Nanobody variants against a PASTA domain-containing protein from Bacillota

Target sequence: MDDIIDGLPETTNGKGVARNFESTGDFEQTIRDFDALNPIDVKEIQTKYGSGKVGKLSDGTTVVARPGSTTGGATLEIRVSNRKVYKIRY

Starting nanobody sequence: QLQLVESGGGLVQAGGSMRLSCAASGFFADYDVGWHRQAPGKQRELVAKIELAYPTYDDSVKGRFTISRDNTKNTVYLQMNSLKVEDTAVYYCAAIDFDGDNNKLYWGQGTQVTVSS

The two are predicted to dock like this:
């Protein structure tokens, strides 16, 4: 967990449950980072920005790769719980 | 602003079946969605949810209720079989959008389900 966000600038904007970080690259890099987490039970999902992926980590964490977001870029989302969410924006 | 509208509730005999529908006013395929219920004098409780692609159920409804979604119709369903009097409640559709900073939660107005013995 901490390894994937290590060295990334945090841009968290307010009082929500999500911590936001900035990275470089595009959706290809988002998918590479998704795969690096070694998720299981991986499924394709449809998003408002195109096809993405969702998977599970061994501790029950849900990971999501999206080709876009409200801020425009691809996003890797790591949902440790309802109340502990990390977002990496590319 | 997403709007959620439930339908399909009504009166049903114990042992019977009923399907609830929840129509969303816009695209919600990448939302977490679910059904909650509130019986008279009780707290609102989770019945079933779909976390993107992964459904889960409260123990009291496992094997009897099935949650599903049809993203081409922007609709979530709750198929309720083998209904019991204790399933009587107002059923609420809920959706959570994780795309924003606040994980915004949306609720429908509810639909009454009454199970008579």
């Amino acid at each position: 967990m901490d390894d994937i966000i290590d060295g990334l600038p945090e841009t968290t904007n307010g009082k929500g449950v999500a911590r936001n970080f900035e990275s470089t690259g595009d959706f290809e890099q988002t998918i590479r980072d998704f795969d690096a987490l070694n998720p299981i039970d991986v499924k394709e999902i449809q998003t408002k920005y195109g096809s993405g992926k969702v998977g599970k980590l061994s501790d029950g964490t849900t990971v999501v790769a999206r080709p876009g977001s409200t801020t425009g870029g691809a996003t890797l989302e790591i949902r440790v719980s309802n109340r502990k969410v990390y977002k990496i924006r590319y | 602003q997403l709007q959620l509208v439930e339908s399909g509730g009504g009166l049903v005999q114990a042992g019977g079946s009923m399907r609830l529908s929840c129509a969303a006013s816009g695209f919600f395929a990448d939302y977490d969605v679910g059904w909650h219920r509130q019986a008279p004098g009780k707290q609102r409780e989770l019945v079933a949810k779909i976390e993107l692609a992964y459904p889960t159920y409260d123990d009291s409804v496992k094997g009897r209720f099935t949650i599903s979604r049809d993203n081409t119709k922007n609709t979530v369903y709750l198929q309720m079989n083998s209904l019991k009097v204790e399933d009587t409640a107002v059923y609420y559709c809920a959706a959570i959008d994780f795309d924003g900073d606040n994980n915004k939660l949306y609720w429908g107005q509810g639909t009454q389900v009454t199970v008579s013995s």

All structures and binding effects described here are predicted by computation, not measured in a laboratory.

1. With the starting nanobody as the parent, is the Y54→I + G100→M variant worth pursuing for binding? No, it is predicted to bind far worse. In the parent, Y54 of CDR2 lies against target D41, K43, V54, G55 and K56 and hydrogen-bonds to the backbone there, while the backbone of G100 in CDR3 bonds to target K87. The variant cannot be placed reliably on the target, and neither mutation can be blamed alone.

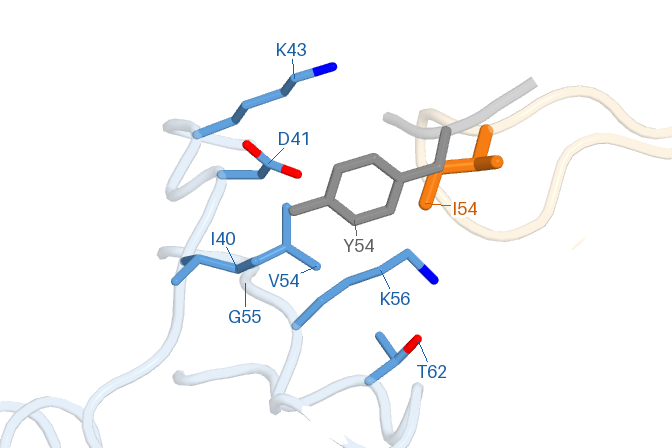
Y54→I near target D41, K43, V54 and K56, with the old side chain gray, the new one orange and target residues blue. Throughout, dashed lines are the polar contacts of just the one model drawn; a bond that most other predictions lack is treated as absent in the text.

2. If the parent acquires D99→N, which way would binding move? Probably nowhere; the prediction stays about flat. D99 in CDR3 forms a salt bridge with target K48 and hydrogen bonds with target Y49 and T70. Asparagine only grazes this area, while binder N102 gains a bond to the backbone of target G16. The charge at position 99 appears dispensable, but the parent stays.

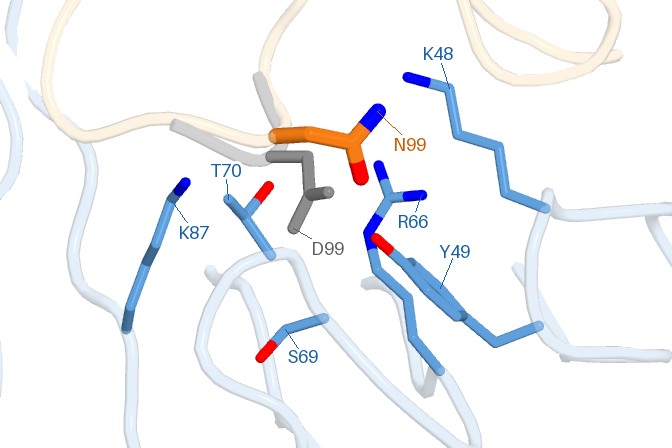
D99→N beside target K48, Y49, S69 and T70.

3. Is the effect of D99→L on affinity enhancing, neutral or detrimental? Detrimental, in the model. Leucine trades the aspartate's polar contacts for packing against target R66, and salt bridges from binder D30 to target R66 and binder E51 to target K56 disappear. Since asparagine is tolerated, this position seems to need a small polar side chain more than a charge.

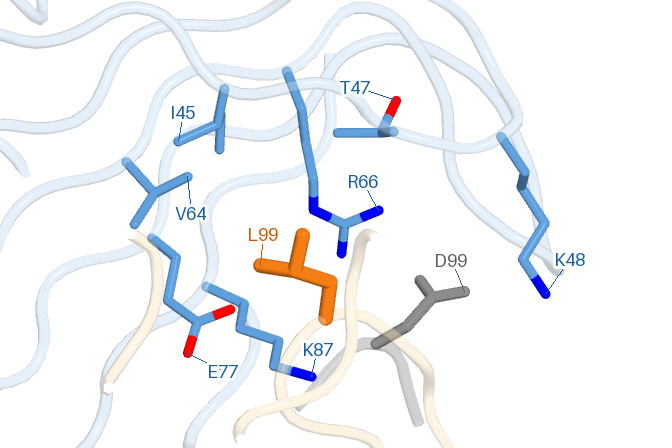
D99→L with target K48, R66 and K87.

4. Might the D101→S variant be expected to bind more poorly? No; predicted binding is similar. The salt bridge from D101 in CDR3 to target R89 goes, but the backbone of binder G100 now hydrogen-bonds to that arginine, and binder F98 reaches target E77. These contacts may offset the loss. The serine is not carried forward.

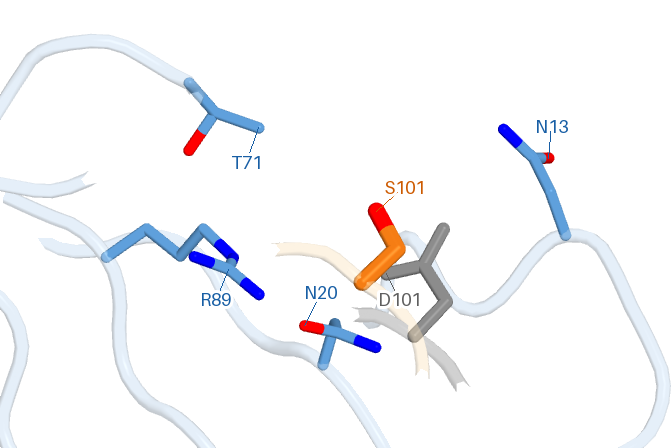
D101→S near target N13, N20 and R89.

5. What does D30→L do to affinity for the target? It lowers the predicted affinity. D30 in CDR1 pairs with target K48 and R66 and hydrogen-bonds to that lysine's backbone. Leucine instead rests against target T47, Y49 and R66. Binder D99 takes over the bridge to target R66, but CDR2 loses packing with target V64 and K43. A carboxylate probably suits this basic patch better than a hydrocarbon does.

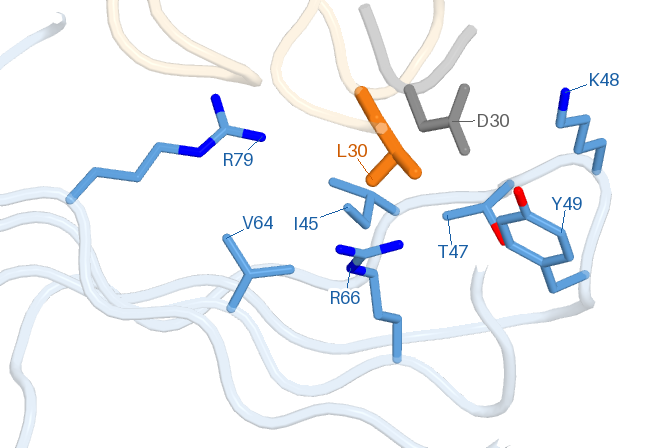
D30→L among target T47, K48, Y49 and R66.

6. Does A53→W leave binding intact? Yes, computed binding is essentially untouched. A53 in CDR2 touches target K43. Tryptophan keeps that contact, reaches target V54 and hydrogen-bonds to the backbone of target E44, while binder L52 parts from target R79. The added contacts bring no net benefit, so alanine stays.

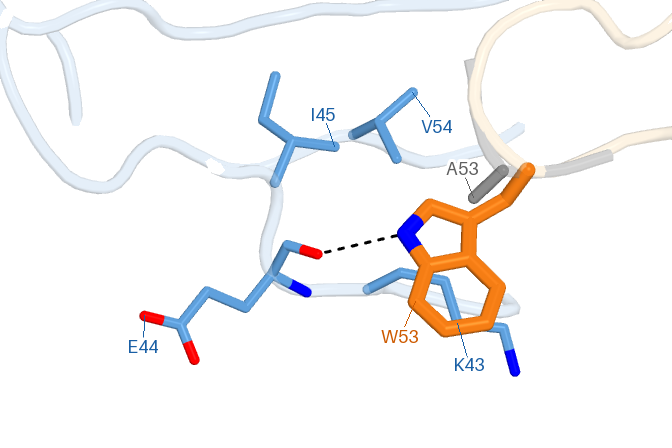
A53→W beside target K43, E44 and V54.

7. Is the E51→Y variant worth pursuing? No, it is expected to bind worse. E51 in CDR2 forms salt bridges with target K56 and R79 and a hydrogen bond with target T62. Tyrosine merely brushes target T62 and N82. A neutral ring cannot pair with those positive charges as glutamate does, which likely explains the decline.

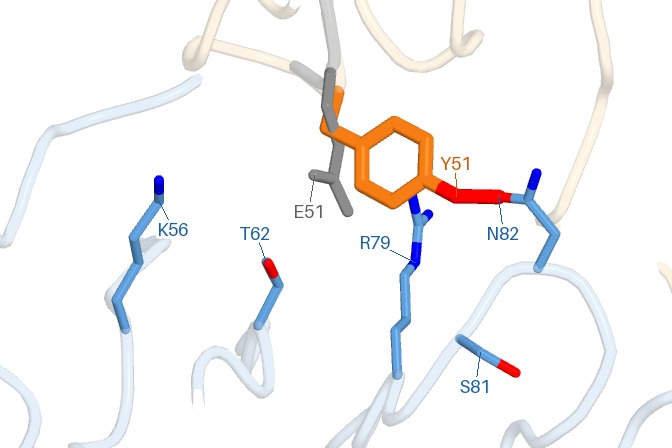
E51→Y with target K56, T62, R79 and N82.

8. Suppose the parent acquires Y31→V + T56→S: in which direction would binding move? Upward, according to the prediction. Y31 in CDR1 only skims target K48, and valine makes no lasting contact; binder position 56 in CDR2 makes none before or after. Elsewhere, binder D99 gains packing against target Y49, and binder N103 bonds to the backbone of target N82. The benefit may come indirectly through loop shape, and it cannot be assigned to either mutation alone. Both are carried into the new parent.

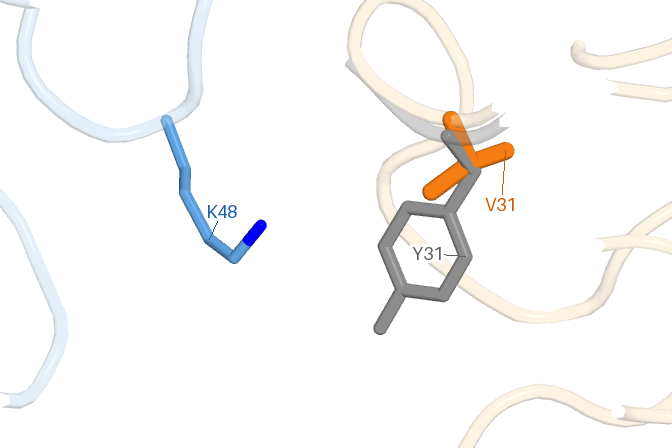
Y31→V near target K48.

9. How should F27→T be classed for affinity: enhancing, neutral or detrimental? It is predicted to be detrimental. The ring of F27 in CDR1 lies against target T47 and K48, whereas threonine holds no steady contact, and the bond from binder N103 to target N82 also goes. Threonine is probably too short to cover this target loop.

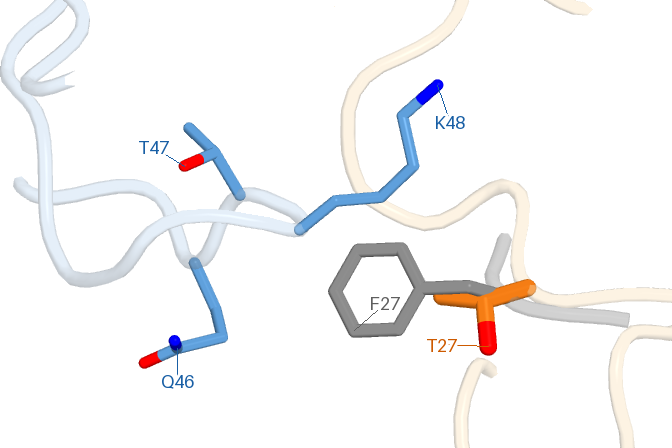
F27→T beside target Q46, T47 and K48.

10. Might A53→Y make the nanobody bind more poorly? Yes, poorer binding is expected. Tyrosine keeps the contact with target K43 and adds target I45, while binder L52 gains that isoleucine and leaves target V64. Bulk alone is not the explanation, because tryptophan is tolerated here. The particular shift of the neighboring leucine may be what costs.

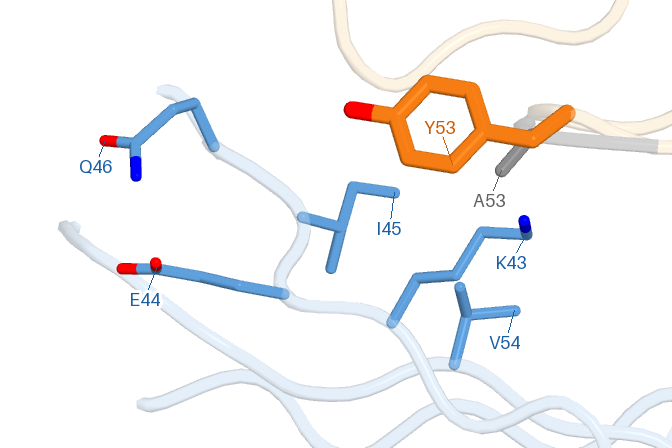
A53→Y near target K43, I45 and V54.

11. What does N103→P do to the binder's affinity? It raises the computed affinity. Position 103 in CDR3 exchanges a hydrogen bond to the backbone of target N82 for nonpolar packing against target V17. Binder F98 now meets target E77, and binder D101 and N102 gain hydrogen bonds to target N20 and N13, respectively. Proline restricts the backbone and may hold the loop in a shape that fits this surface. This variant becomes the parent.

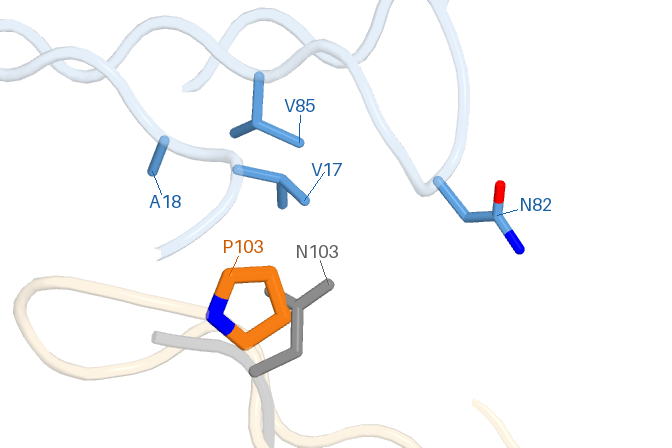
N103→P with target V17, A18, N82 and V85.

12. Does binding come through D32→W intact? No, the mutation impairs predicted binding. D32 in CDR1 forms a salt bridge with target R79, while tryptophan only grazes target N82. Binder I96 gains contact with that asparagine, but binder L52 and F98 lose their packing with target R79 and E77, respectively. Both the missing charge and the added bulk could unsettle the area around the arginine.

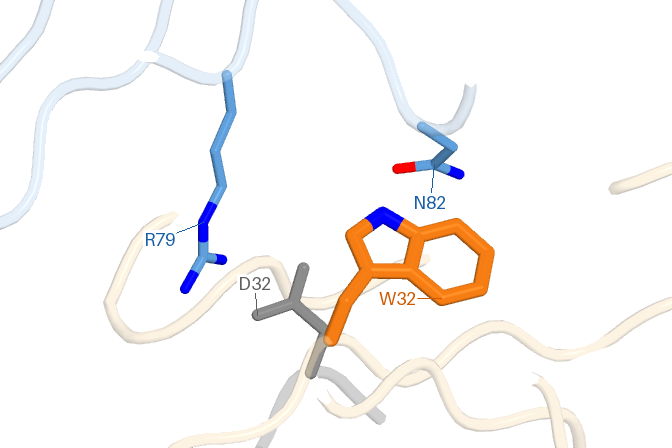
D32→W beside target R79 and N82.

13. Is the D101→M variant worth taking further? Not for binding, which is predicted to be about unchanged. The aspartate's salt bridge to target R89 and hydrogen bond to target N13 give way to methionine packing against target T12, N13 and N20. The backbone bond to target N20 survives, although binder N102 loses contacts. As with serine, the charge here seems replaceable. The parent stays.

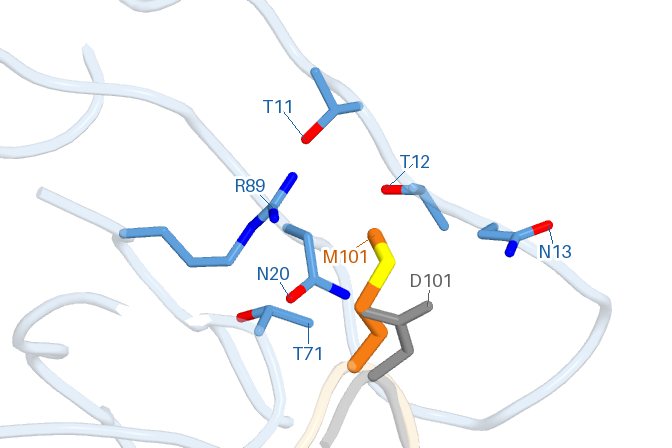
D101→M among target T12, N13, N20 and R89.

14. Were the parent to acquire E51→D + P103→N, where would binding go? Sharply downward, in the model. Aspartate keeps the charge but is one carbon shorter, and it loses hold of target K56, T62 and R79. Asparagine at 103 scarcely reaches target V17, and CDR3 loses hydrogen bonds to target N13 and N20. Variant 11 suggests that removing the proline explains part of the drop; the shorter reach at 51 probably adds to it.

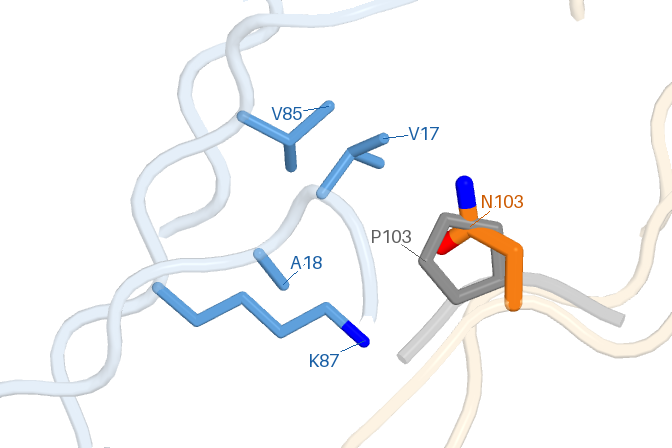
P103→N near target V17, A18 and V85.

15. Does L52→H count as enhancing, neutral or detrimental for affinity? The predicted effect is strongly detrimental. L52 in CDR2 sits against target I45, V54, V64 and R79, a largely nonpolar patch. Histidine hydrogen-bonds to the arginine but leaves target V64, and binder D30, E51 and D101 each lose a contact. A polar ring seems a poor fit here, even with a hydrogen bond to offer.

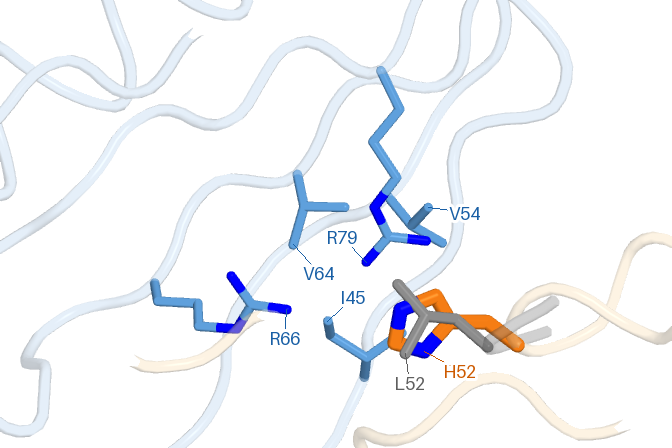
L52→H among target I45, V54, V64 and R79.

16. Should the F28→I variant be expected to bind more poorly? No; it is predicted to bind better. Neither side chain at this CDR1 position makes steady contact with the target. The new interaction is a hydrogen bond from the backbone of binder D30 to target R66. The loop may settle differently, though the contacts do not show why. Isoleucine is kept in the new parent.

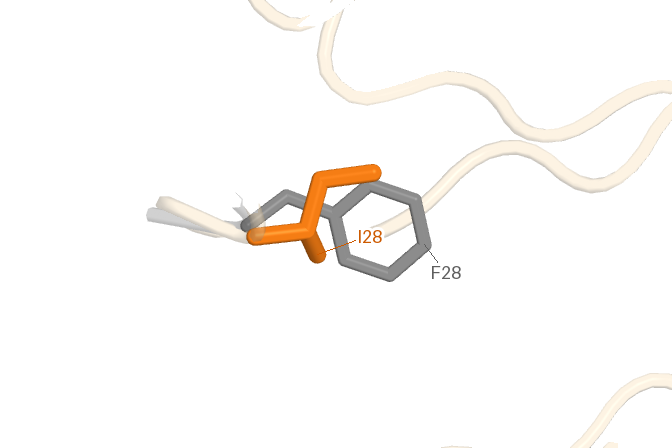
F28→I, with no target residue close enough to draw.

17. What effect does E51→W have on affinity? It lowers it, by prediction. Tryptophan spreads over target T62, V64, E77 and R79 but gives up the glutamate's salt bridges. Binder K49 ends up near the like charge of target R79, and binder D30 and L52 lose contacts. As with tyrosine, an aromatic ring apparently cannot replace the acid, even when it packs broadly.

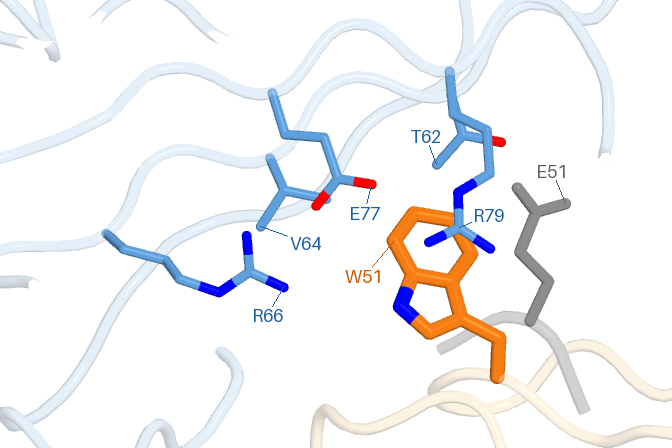
E51→W near target T62, V64, E77 and R79, with the old binder laid onto the new pose.

18. Is A29→G worth pursuing for binding? No, computed binding is about the same. Alanine and glycine at this CDR1 position both just skim target Q46, so the methyl group seems to contribute little. The parent keeps its alanine.

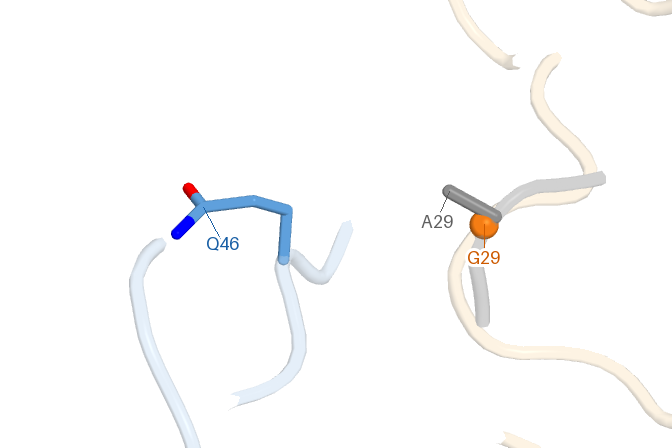
A29→G beside target Q46.

19. If the parent takes on E51→R + F98→M, which way would binding move? Far downward, the model predicts. Arginine brings a positive charge to a position that paired with target K56 and R79, and it hardly engages the target. In CDR3, methionine keeps the backbone bond to target K87 and contact with target R79, but trades target E77 and V85 for N82. Charge reversal is a plausible cause, given the other results at 51, though the share of each mutation is unknown.

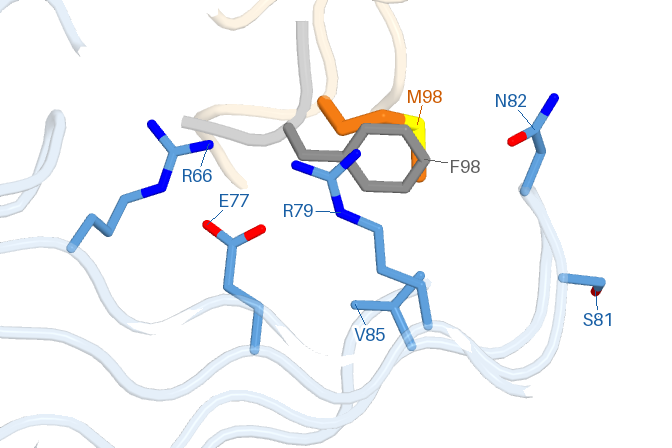
F98→M with target E77, R79, N82 and V85.

The best design overall is variant 16, which carries F28→I + Y31→V + T56→S + N103→P. It is predicted to bind far better than the starting nanobody, and its interface is modelled with confidence.

Final sequence: QLQLVESGGGLVQAGGSMRLSCAASGFIADVDVGWHRQAPGKQRELVAKIELAYPSYDDSVKGRFTISRDNTKNTVYLQMNSLKVEDTAVYYCAAIDFDGDNPKLYWGQGTQVTVSS

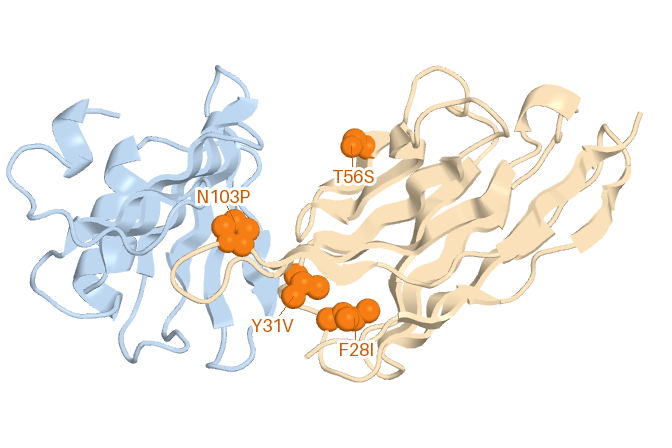
The final complex, with the target pale blue, the binder pale orange and side chains that differ from the start as orange spheres.

Against this target, the predictions favor acidic side chains facing its lysines and arginines, arranged around close nonpolar packing. The clearest preference is for glutamate at binder position 51, long enough to reach both target K56 and R79. Aspartates at binder 30 and 32 supply charge for target K48 and R79. For packing, the predictions favor binder L52 against target V54 and V64, binder F27 along target T47 and K48, and binder P103 against target V17. Binder Y54 and F98 also make broad contacts and seem worth keeping, although neither is changed alone.

Away from direct contact, isoleucine at binder 28 and the pairing of V31 with S56 are favored, perhaps for their effect on loop shape. Binder position 99 accepts aspartate or asparagine, 101 accepts serine or methionine, 29 accepts glycine, and 53 accepts tryptophan but not tyrosine. The predictions argue against replacing the acids at binder 30, 32, 51 or 99 with hydrophobic or aromatic side chains, putting a polar ring at 52, or shrinking the ring at 27 to a small polar group.